# Nanobody Replacements Against a GrpE Protein Homolog

The target is a GrpE protein homolog from Dothideomycetes, possibly one domain of it.

Target sequence: MTDKILMATLKKHGLERFDPSPELERFDPNVHEAVFQTPMPDKEDGVCFFTQQKGFLLNGRVLRAAKVGVVKNS

Starting nanobody, numbered sequentially along the chain: QVQLQESGGGLVQPGGSLRLSCAASGSIFIPEVMGWYRQVPGKERELVATINIEGGTYFADSARGRFTISRGNAKNTVYLQMNNLKPEDTAVYYCWSVDDSPYNEQTWGQGTQVTVSS

Computed backbone of the complex, before any changes:
């Protein structure tokens, strides 16, 4: 409850939370931090398959990188 | 330093179920990610399931639909419920965690044997 109110207020001031793993975004060191890597032959190498911590944008700029697990197939 | 203690492995018939447990201790902080890997002799460890502190989960394709993962109320324990077990699930299962340190240090349990056989 309190988190929803805080996030709505911060969004009015340009803060947005993002999560790269539902769309299997390609790892990008400008917006993501890889906290672990693991082989997954059934997925494309270098995609974010799991999110430890969501990231934040402030007015379109990365305020905090998302902390992610990344596929590493070789 | 986080330490992981596994339990719940054993011998089960195909179609059966097992519940693995893993308790984290030895740290004032709860691990951010906990999960399970498994390893068949002669092969690399493979990820089975992960769960973050907020309850978000991931399952390998081999586990999806048959296994569930959860954390206990205090969030220092992780459980893997394995249903409809198949001979291909036979492996040593390792509890695993990643902390929120600058080096993202990984910790591994000792492993628990799961054997699915007639």
């Amino acid at each position: 409850m309190t988190d929803k109110i805080l996030m709505a207020t911060l969004k009015k001031h340009g803060l947005e939370r993002f999560d790269p793993s539902p769309e299997l975004e390609r790892f990008d060191p400008n917006v993501h931090e890889a906290v672990f890597q693991t082989p997954m032959p059934d997925k494309e190498d270098g995609v974010c398959f799991f999110t430890q911590q969501k990231g934040f944008l402030l007015n379109g700029r990365v305020l905090r990188a998302a902390k992610v697990g990344v596929v590493k197939n070789s | 330093q986080v330490q992981l203690q596994e339990s719940g492995g054993g011998l089960v018939q195909p179609g059966g179920s097992l519940r693995l447990s893993c308790a984290a201790s030895g740290s004032i902080f709860i691990p951010e990610v906990m999960g399970w890997y498994r390893q068949v002799p002669g092969k690399e460890r493979e990820l089975v399931a992960t769960i973050n502190i907020e309850g978000g989960t991931y399952f390998a394709d081999s586990a999806r639909g048959r296994f569930t993962i959860s954390r206990g109320n205090a969030k220092n324990t992780v459980y893997l419920q394995m249903n409809n077990l198949k001979p291909e699930d036979t492996a040593v299962y390792y509890c695993w965690s990643v902390d929120d340190s600058p080096y993202n240090e990984q910790t591994w349990g000792q492993g628990t044997q799961v054997t699915v056989s007639s």

Structures and effects alike were computed, the effects from interface scores; nothing here was measured by experiment.

## Step 1: T57V

This replacement, in CDR2, put valine where the binder had threonine. It was neither favored nor disfavored by the calculation, and the best design so far stayed as it was. The binder's T57 made only slight contact with the target's F50, and V57 did the same. The two side chains are close in size, so exchanging a hydroxyl for a methyl at so light a contact probably had little to act on.

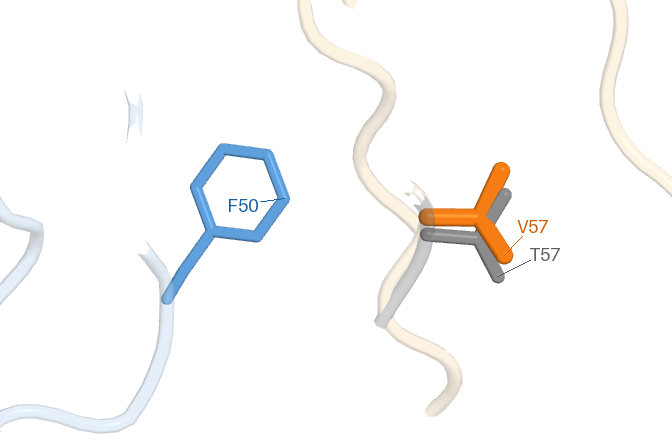
T57V beside the target's F50, with the old side chain in gray, the new one in orange and the target in blue. Only one of the repeated predictions is pictured each time, with dashes for its possible hydrogen bonds; the text counts only contacts that most of the models share.

## Step 2: V33E/G56Y/D100T/N104D

Four replacements came together: V33E in CDR1, G56Y in CDR2, and D100T and N104D in CDR3. The combination was strongly disfavored by the calculation and was dropped. Before the change, the binder's V33 lay against the target's F50 and Q52, G56 brushed F50, D100 formed a salt bridge with the target's K67, and N104 hydrogen-bonded to the target's E33 while resting on V35. The model gave no reliable placement for the changed binder, so its new contacts cannot be read. D100T removed a charge that had paired with K67, and N104D set a negative charge where the partner had been the acidic E33. Either could have hurt, as could V33E or G56Y, and this step cannot separate them.

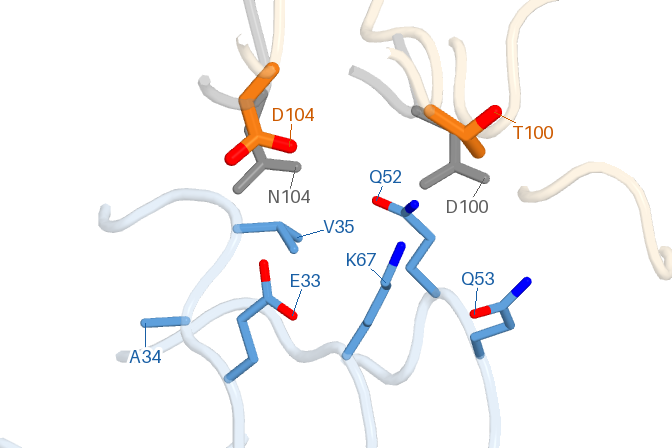
N104D and D100T, laid onto the earlier design's pose, near the target's E33, V35 and K67.

## Step 3: V98L

Here a CDR3 valine became leucine, a slightly larger side chain of the same hydrophobic kind. The variant was superior by the score and became the best design so far. The binder's V98 had packed against the target's F36 alone; L98 kept that contact and also reached the target's V35. The added hydrophobic contact is a likely reason for the gain.

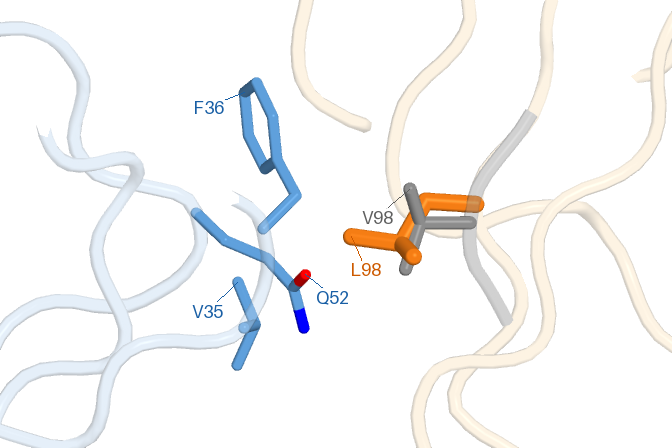
V98L near the target's V35, F36 and Q52.

## Step 4: I51F

This replacement exchanged a branched aliphatic side chain in CDR2 for a larger aromatic one. It was expected to be a weaker binder, and I51 was kept. The binder's I51 had only grazed the target's F50, and F51 grazed it in the same way. The contacts therefore don't explain the loss.

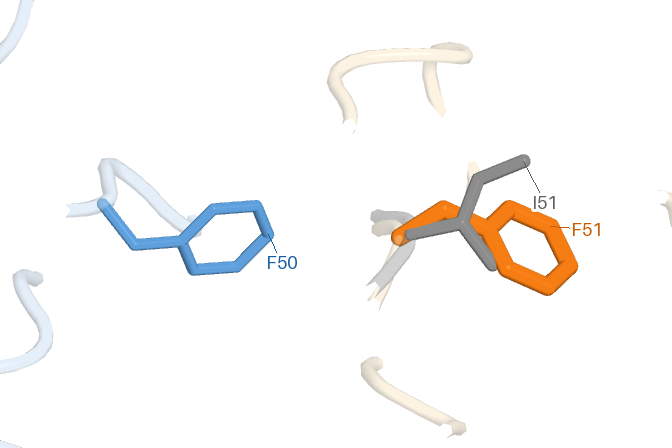
I51F near the target's F50.

## Step 5: N52Q

In CDR2, asparagine gave way to glutamine, which carries the same amide on a longer side chain. The variant was far inferior by the score, and N52 stayed. The binder's N52 had packed on the target's F50 and hydrogen-bonded to the backbone of T51, in the strand that runs from F49 to Q52. With Q52 in the binder, the prediction no longer settled on a dependable pose. Since the chemical group was unchanged, the extra length is the likeliest culprit.

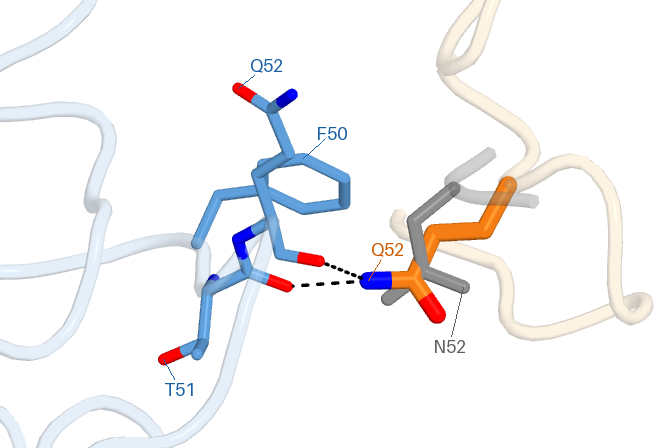
N52Q near the target's F50, T51 and Q52.

## Step 6: V33M

The next replacement, in CDR1, changed valine to the longer, more flexible methionine. It was strongly disfavored by the calculation, so V33 remained. The binder's V33 had sat against the target's F50 and Q52, whereas no trustworthy pose emerged for M33. Both side chains are hydrophobic, which suggests that size rather than polarity was the problem.

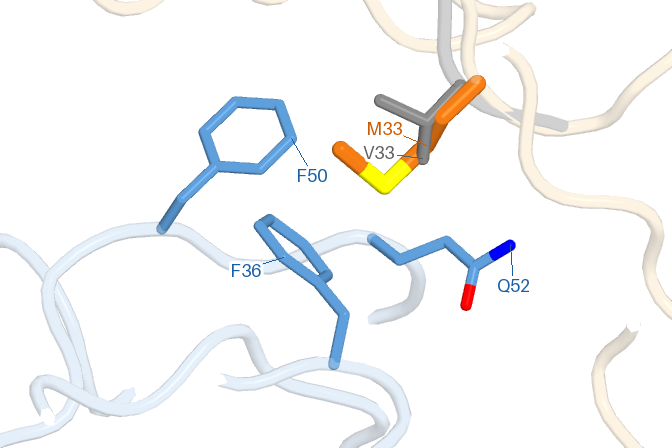
V33M near the target's F36, F50 and Q52.

## Step 7: Y58F

This CDR2 replacement removed a tyrosine's hydroxyl and left the aromatic ring. It was favored by the calculation and was carried forward as the best design so far. The binder's Y58 had packed on the target's M40, K43, F49 and F50, and F58 packed on the same four. The hydroxyl had made no hydrogen bond to the target, so losing a polar group from a largely hydrophobic contact may have helped.

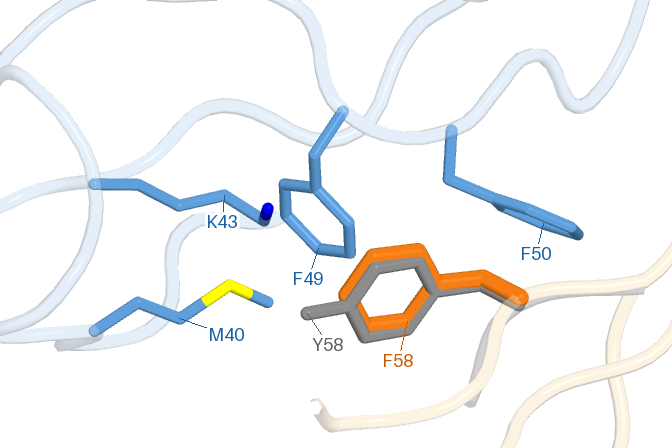
Y58F among the target's M40, K43, F49 and F50.

## Step 8: F29S/E32T/T50V/E54N

Four replacements arrived together: F29S and E32T in CDR1, and T50V and E54N in CDR2. The combination was expected to be a stronger binder and became the best design so far. The binder's residues 29 and 54 had no steady contact with the target before or after. E32 had packed on the target's Q52, which T32 only skimmed, while V50 kept the contact that T50 had made with the target's F50. Nearby, the unchanged N52 of the binder shifted its hydrogen bond from the backbone of the target's T51 to that of Q52, and also packed on Q52. The gain belongs to the group, as nothing in this step shows which member earned it.

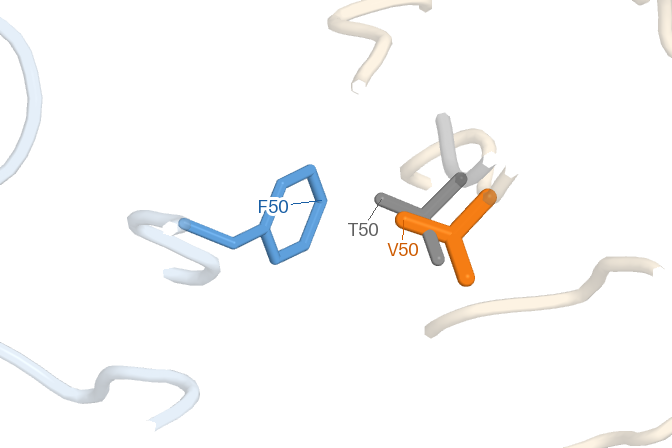
T50V near the target's F50.

## Step 9: V50Y

At the same CDR2 position, valine was replaced by tyrosine. The result was far inferior by the score, and V50 was retained. The binder's V50 had packed on the target's F50, but with Y50 no firm pose was predicted. An aromatic partner for F50 might look attractive, yet the much larger side chain was probably too bulky for this spot.

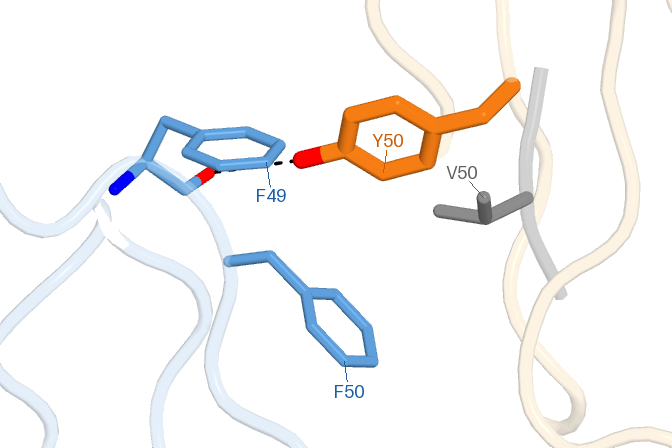
V50Y near the target's F49 and F50.

## Step 10: F58Y

This replacement restored the tyrosine hydroxyl at position 58 in CDR2. The calculation ranked it level with the best design so far, which was left unchanged. Both F58 and Y58 of the binder packed on the target's M40, K43, F49 and F50. Removing the hydroxyl had been favored in Step 7, before the four replacements of Step 8, so its effect seems small and may depend on the surrounding residues.

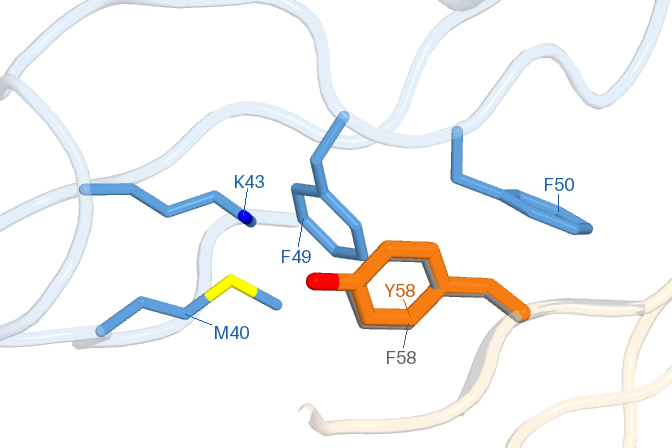
F58Y among the target's M40, K43, F49 and F50.

## Step 11: F58T

Threonine, small and polar, now took the place of the aromatic ring at position 58. The variant was inferior by the score, and F58 was kept. The binder's T58 packed only on the target's F49, giving up M40, K43 and F50. It did gain a hydrogen bond to the backbone of F49, and the binder's T32, N52 and D61 picked up contacts elsewhere. Those additions evidently did not make up for the lost ring, whose broad hydrophobic contact was probably worth more.

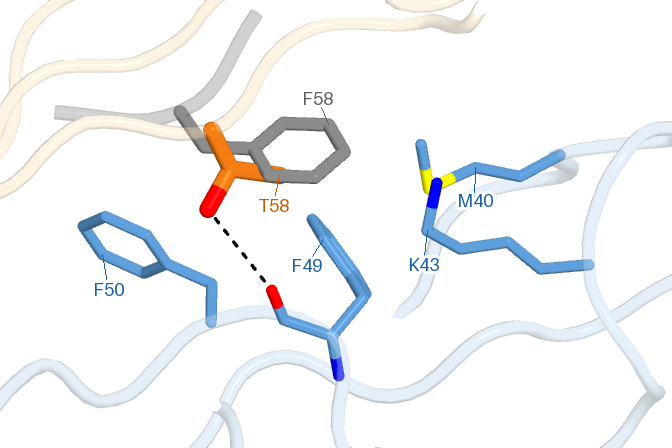
F58T among the target's M40, K43, F49 and F50.

## Step 12: N52M

Methionine replaced asparagine at position 52 in CDR2, trading an amide for a hydrophobic chain. This was strongly disfavored by the calculation, and N52 stayed in place. The binder's N52 had packed on the target's F50 and Q52 and hydrogen-bonded to both the backbone and the side chain of Q52. M52 kept the packing but lost both hydrogen bonds. The binder's V33, L47 and F58 each lost a contact as well. Methionine cannot replace the amide's hydrogen bonds, which probably accounts for part of the drop.

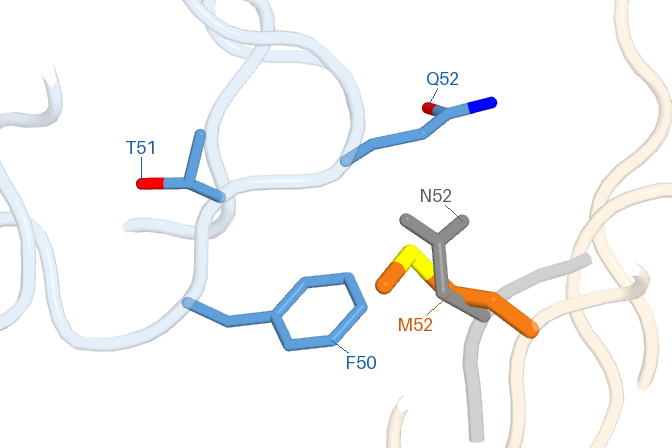
N52M near the target's F50, T51 and Q52.

## Step 13: V33I/N52D/F58V/L98Y

This step combined V33I in CDR1, N52D and F58V in CDR2, and L98Y in CDR3. The set was far inferior by the score and was not carried forward. All four original residues touched the target: V33 and N52 at F50 and Q52, F58 at M40, K43, F49 and F50, and L98 at V35 and F36. No pose of the changed binder could be relied on. Disturbing four contact positions at once leaves the blame shared among them.

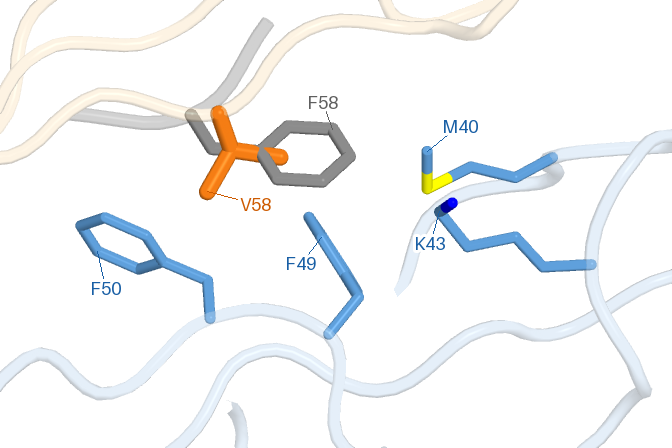
F58V among the target's M40, K43, F49 and F50.

## Step 14: V50T

This replacement returned position 50 in CDR2 to threonine, alone. It was expected to be a much weaker binder, so V50 remained. The binder was predicted to sit differently on the target, with T50 against F36 instead of F50. Threonine is close to valine in size but more polar, so the loss of hydrophobic character is a plausible cause. The result also shows that, of the replacements in Step 8, T50V mattered in the design that contained them all.

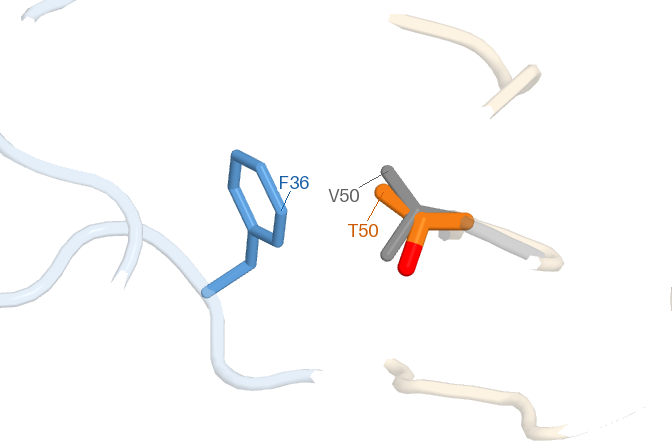
V50T near the target's F36, with the old binder laid onto the new pose.

## Step 15: T32F

In CDR1, threonine was replaced by the large, aromatic phenylalanine. The variant was disfavored by the calculation, and T32 was kept. The binder's T32 had made only slight contact with the target's Q52, whereas F32 packed on it properly, and the binder's N52 gained a hydrogen bond to the backbone of T51. More contact came with a poorer ranking, and the contacts offer no explanation.

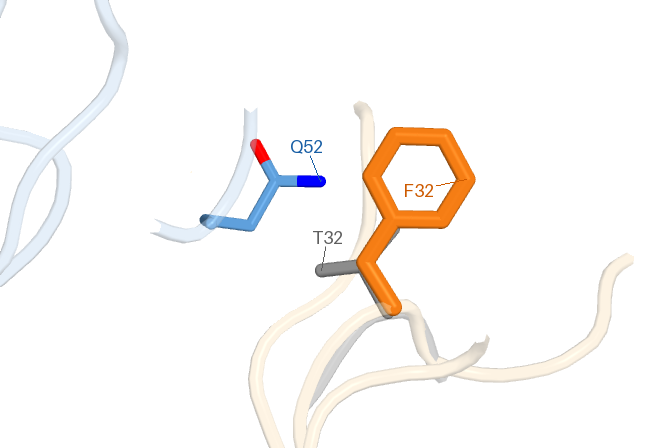
T32F near the target's Q52.

## Step 16: N52D

Aspartate replaced asparagine at position 52 in CDR2, a change of similar size that brings a negative charge. It was inferior by the score, and N52 was retained. The binder's D52 still packed on the target's F50 but lost its packing on Q52 and both hydrogen bonds to that residue. Exchanging the neutral amide for a charged group probably cost those bonds.

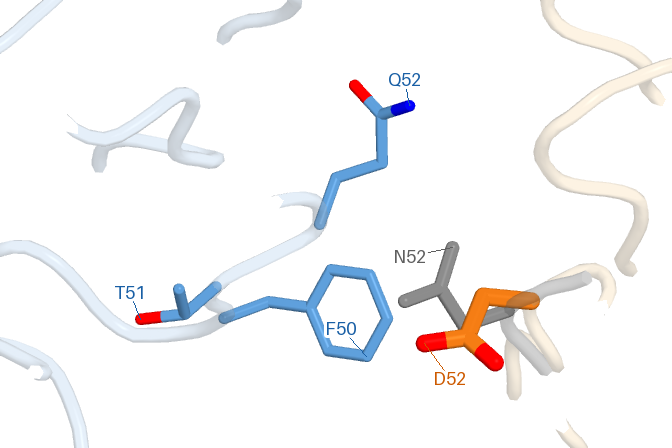
N52D near the target's F50, T51 and Q52.

## The Best Design Overall

The best design was the one reached in Step 8, carrying V98L, Y58F, F29S, E32T, T50V and E54N. It was far superior to the starting nanobody by the score, and its predicted interface was confident.

Best nanobody: QVQLQESGGGLVQPGGSLRLSCAASGSISIPTVMGWYRQVPGKERELVAVININGGTFFADSARGRFTISRGNAKNTVYLQMNNLKPEDTAVYYCWSLDDSPYNEQTWGQGTQVTVSS

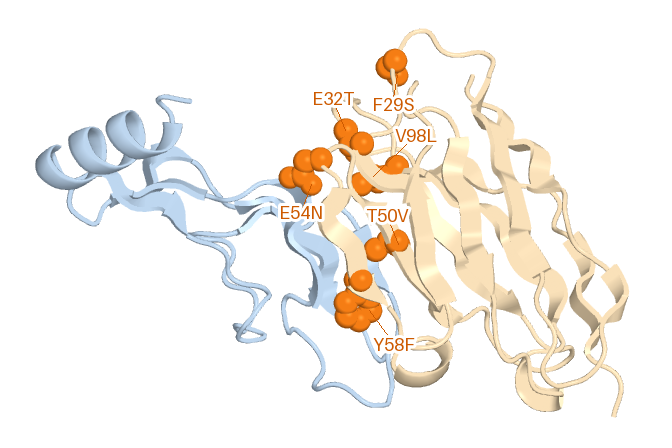
The whole complex, with the target in pale blue, the nanobody in pale orange and the side chains that differ from the start as orange spheres.

## What This Target Wants From a Binder

The predictions favor a mostly hydrophobic binder surface against the target's F36, F49 and F50, with one well-placed amide beside them.

That amide is the binder's N52. Lengthening it, replacing it with a hydrophobic chain or giving it a charge were all disfavored, so asparagine is best left alone. Position 50 favors a compact hydrophobic residue: in the best design, valine was far superior to both threonine and tyrosine. Position 33 also appears to favor valine. Methionine failed there by itself, while glutamate and isoleucine were tried only within losing groups.

At position 58, an aromatic ring is favored over threonine, with little to choose between phenylalanine and tyrosine in the best design. At position 98, leucine improved on valine by reaching both V35 and F36 of the target; tyrosine was tried only in a losing group.

Around the edges, more bulk is not a safe bet, since phenylalanine was disfavored at both 32 and 51. Position 57 tolerated either threonine or valine. D100 and N104 were changed only together with other residues, so their importance remains unsettled. Y37, L47 and W96 also pack on the target but were never varied; keeping them is the cautious choice, not a tested one.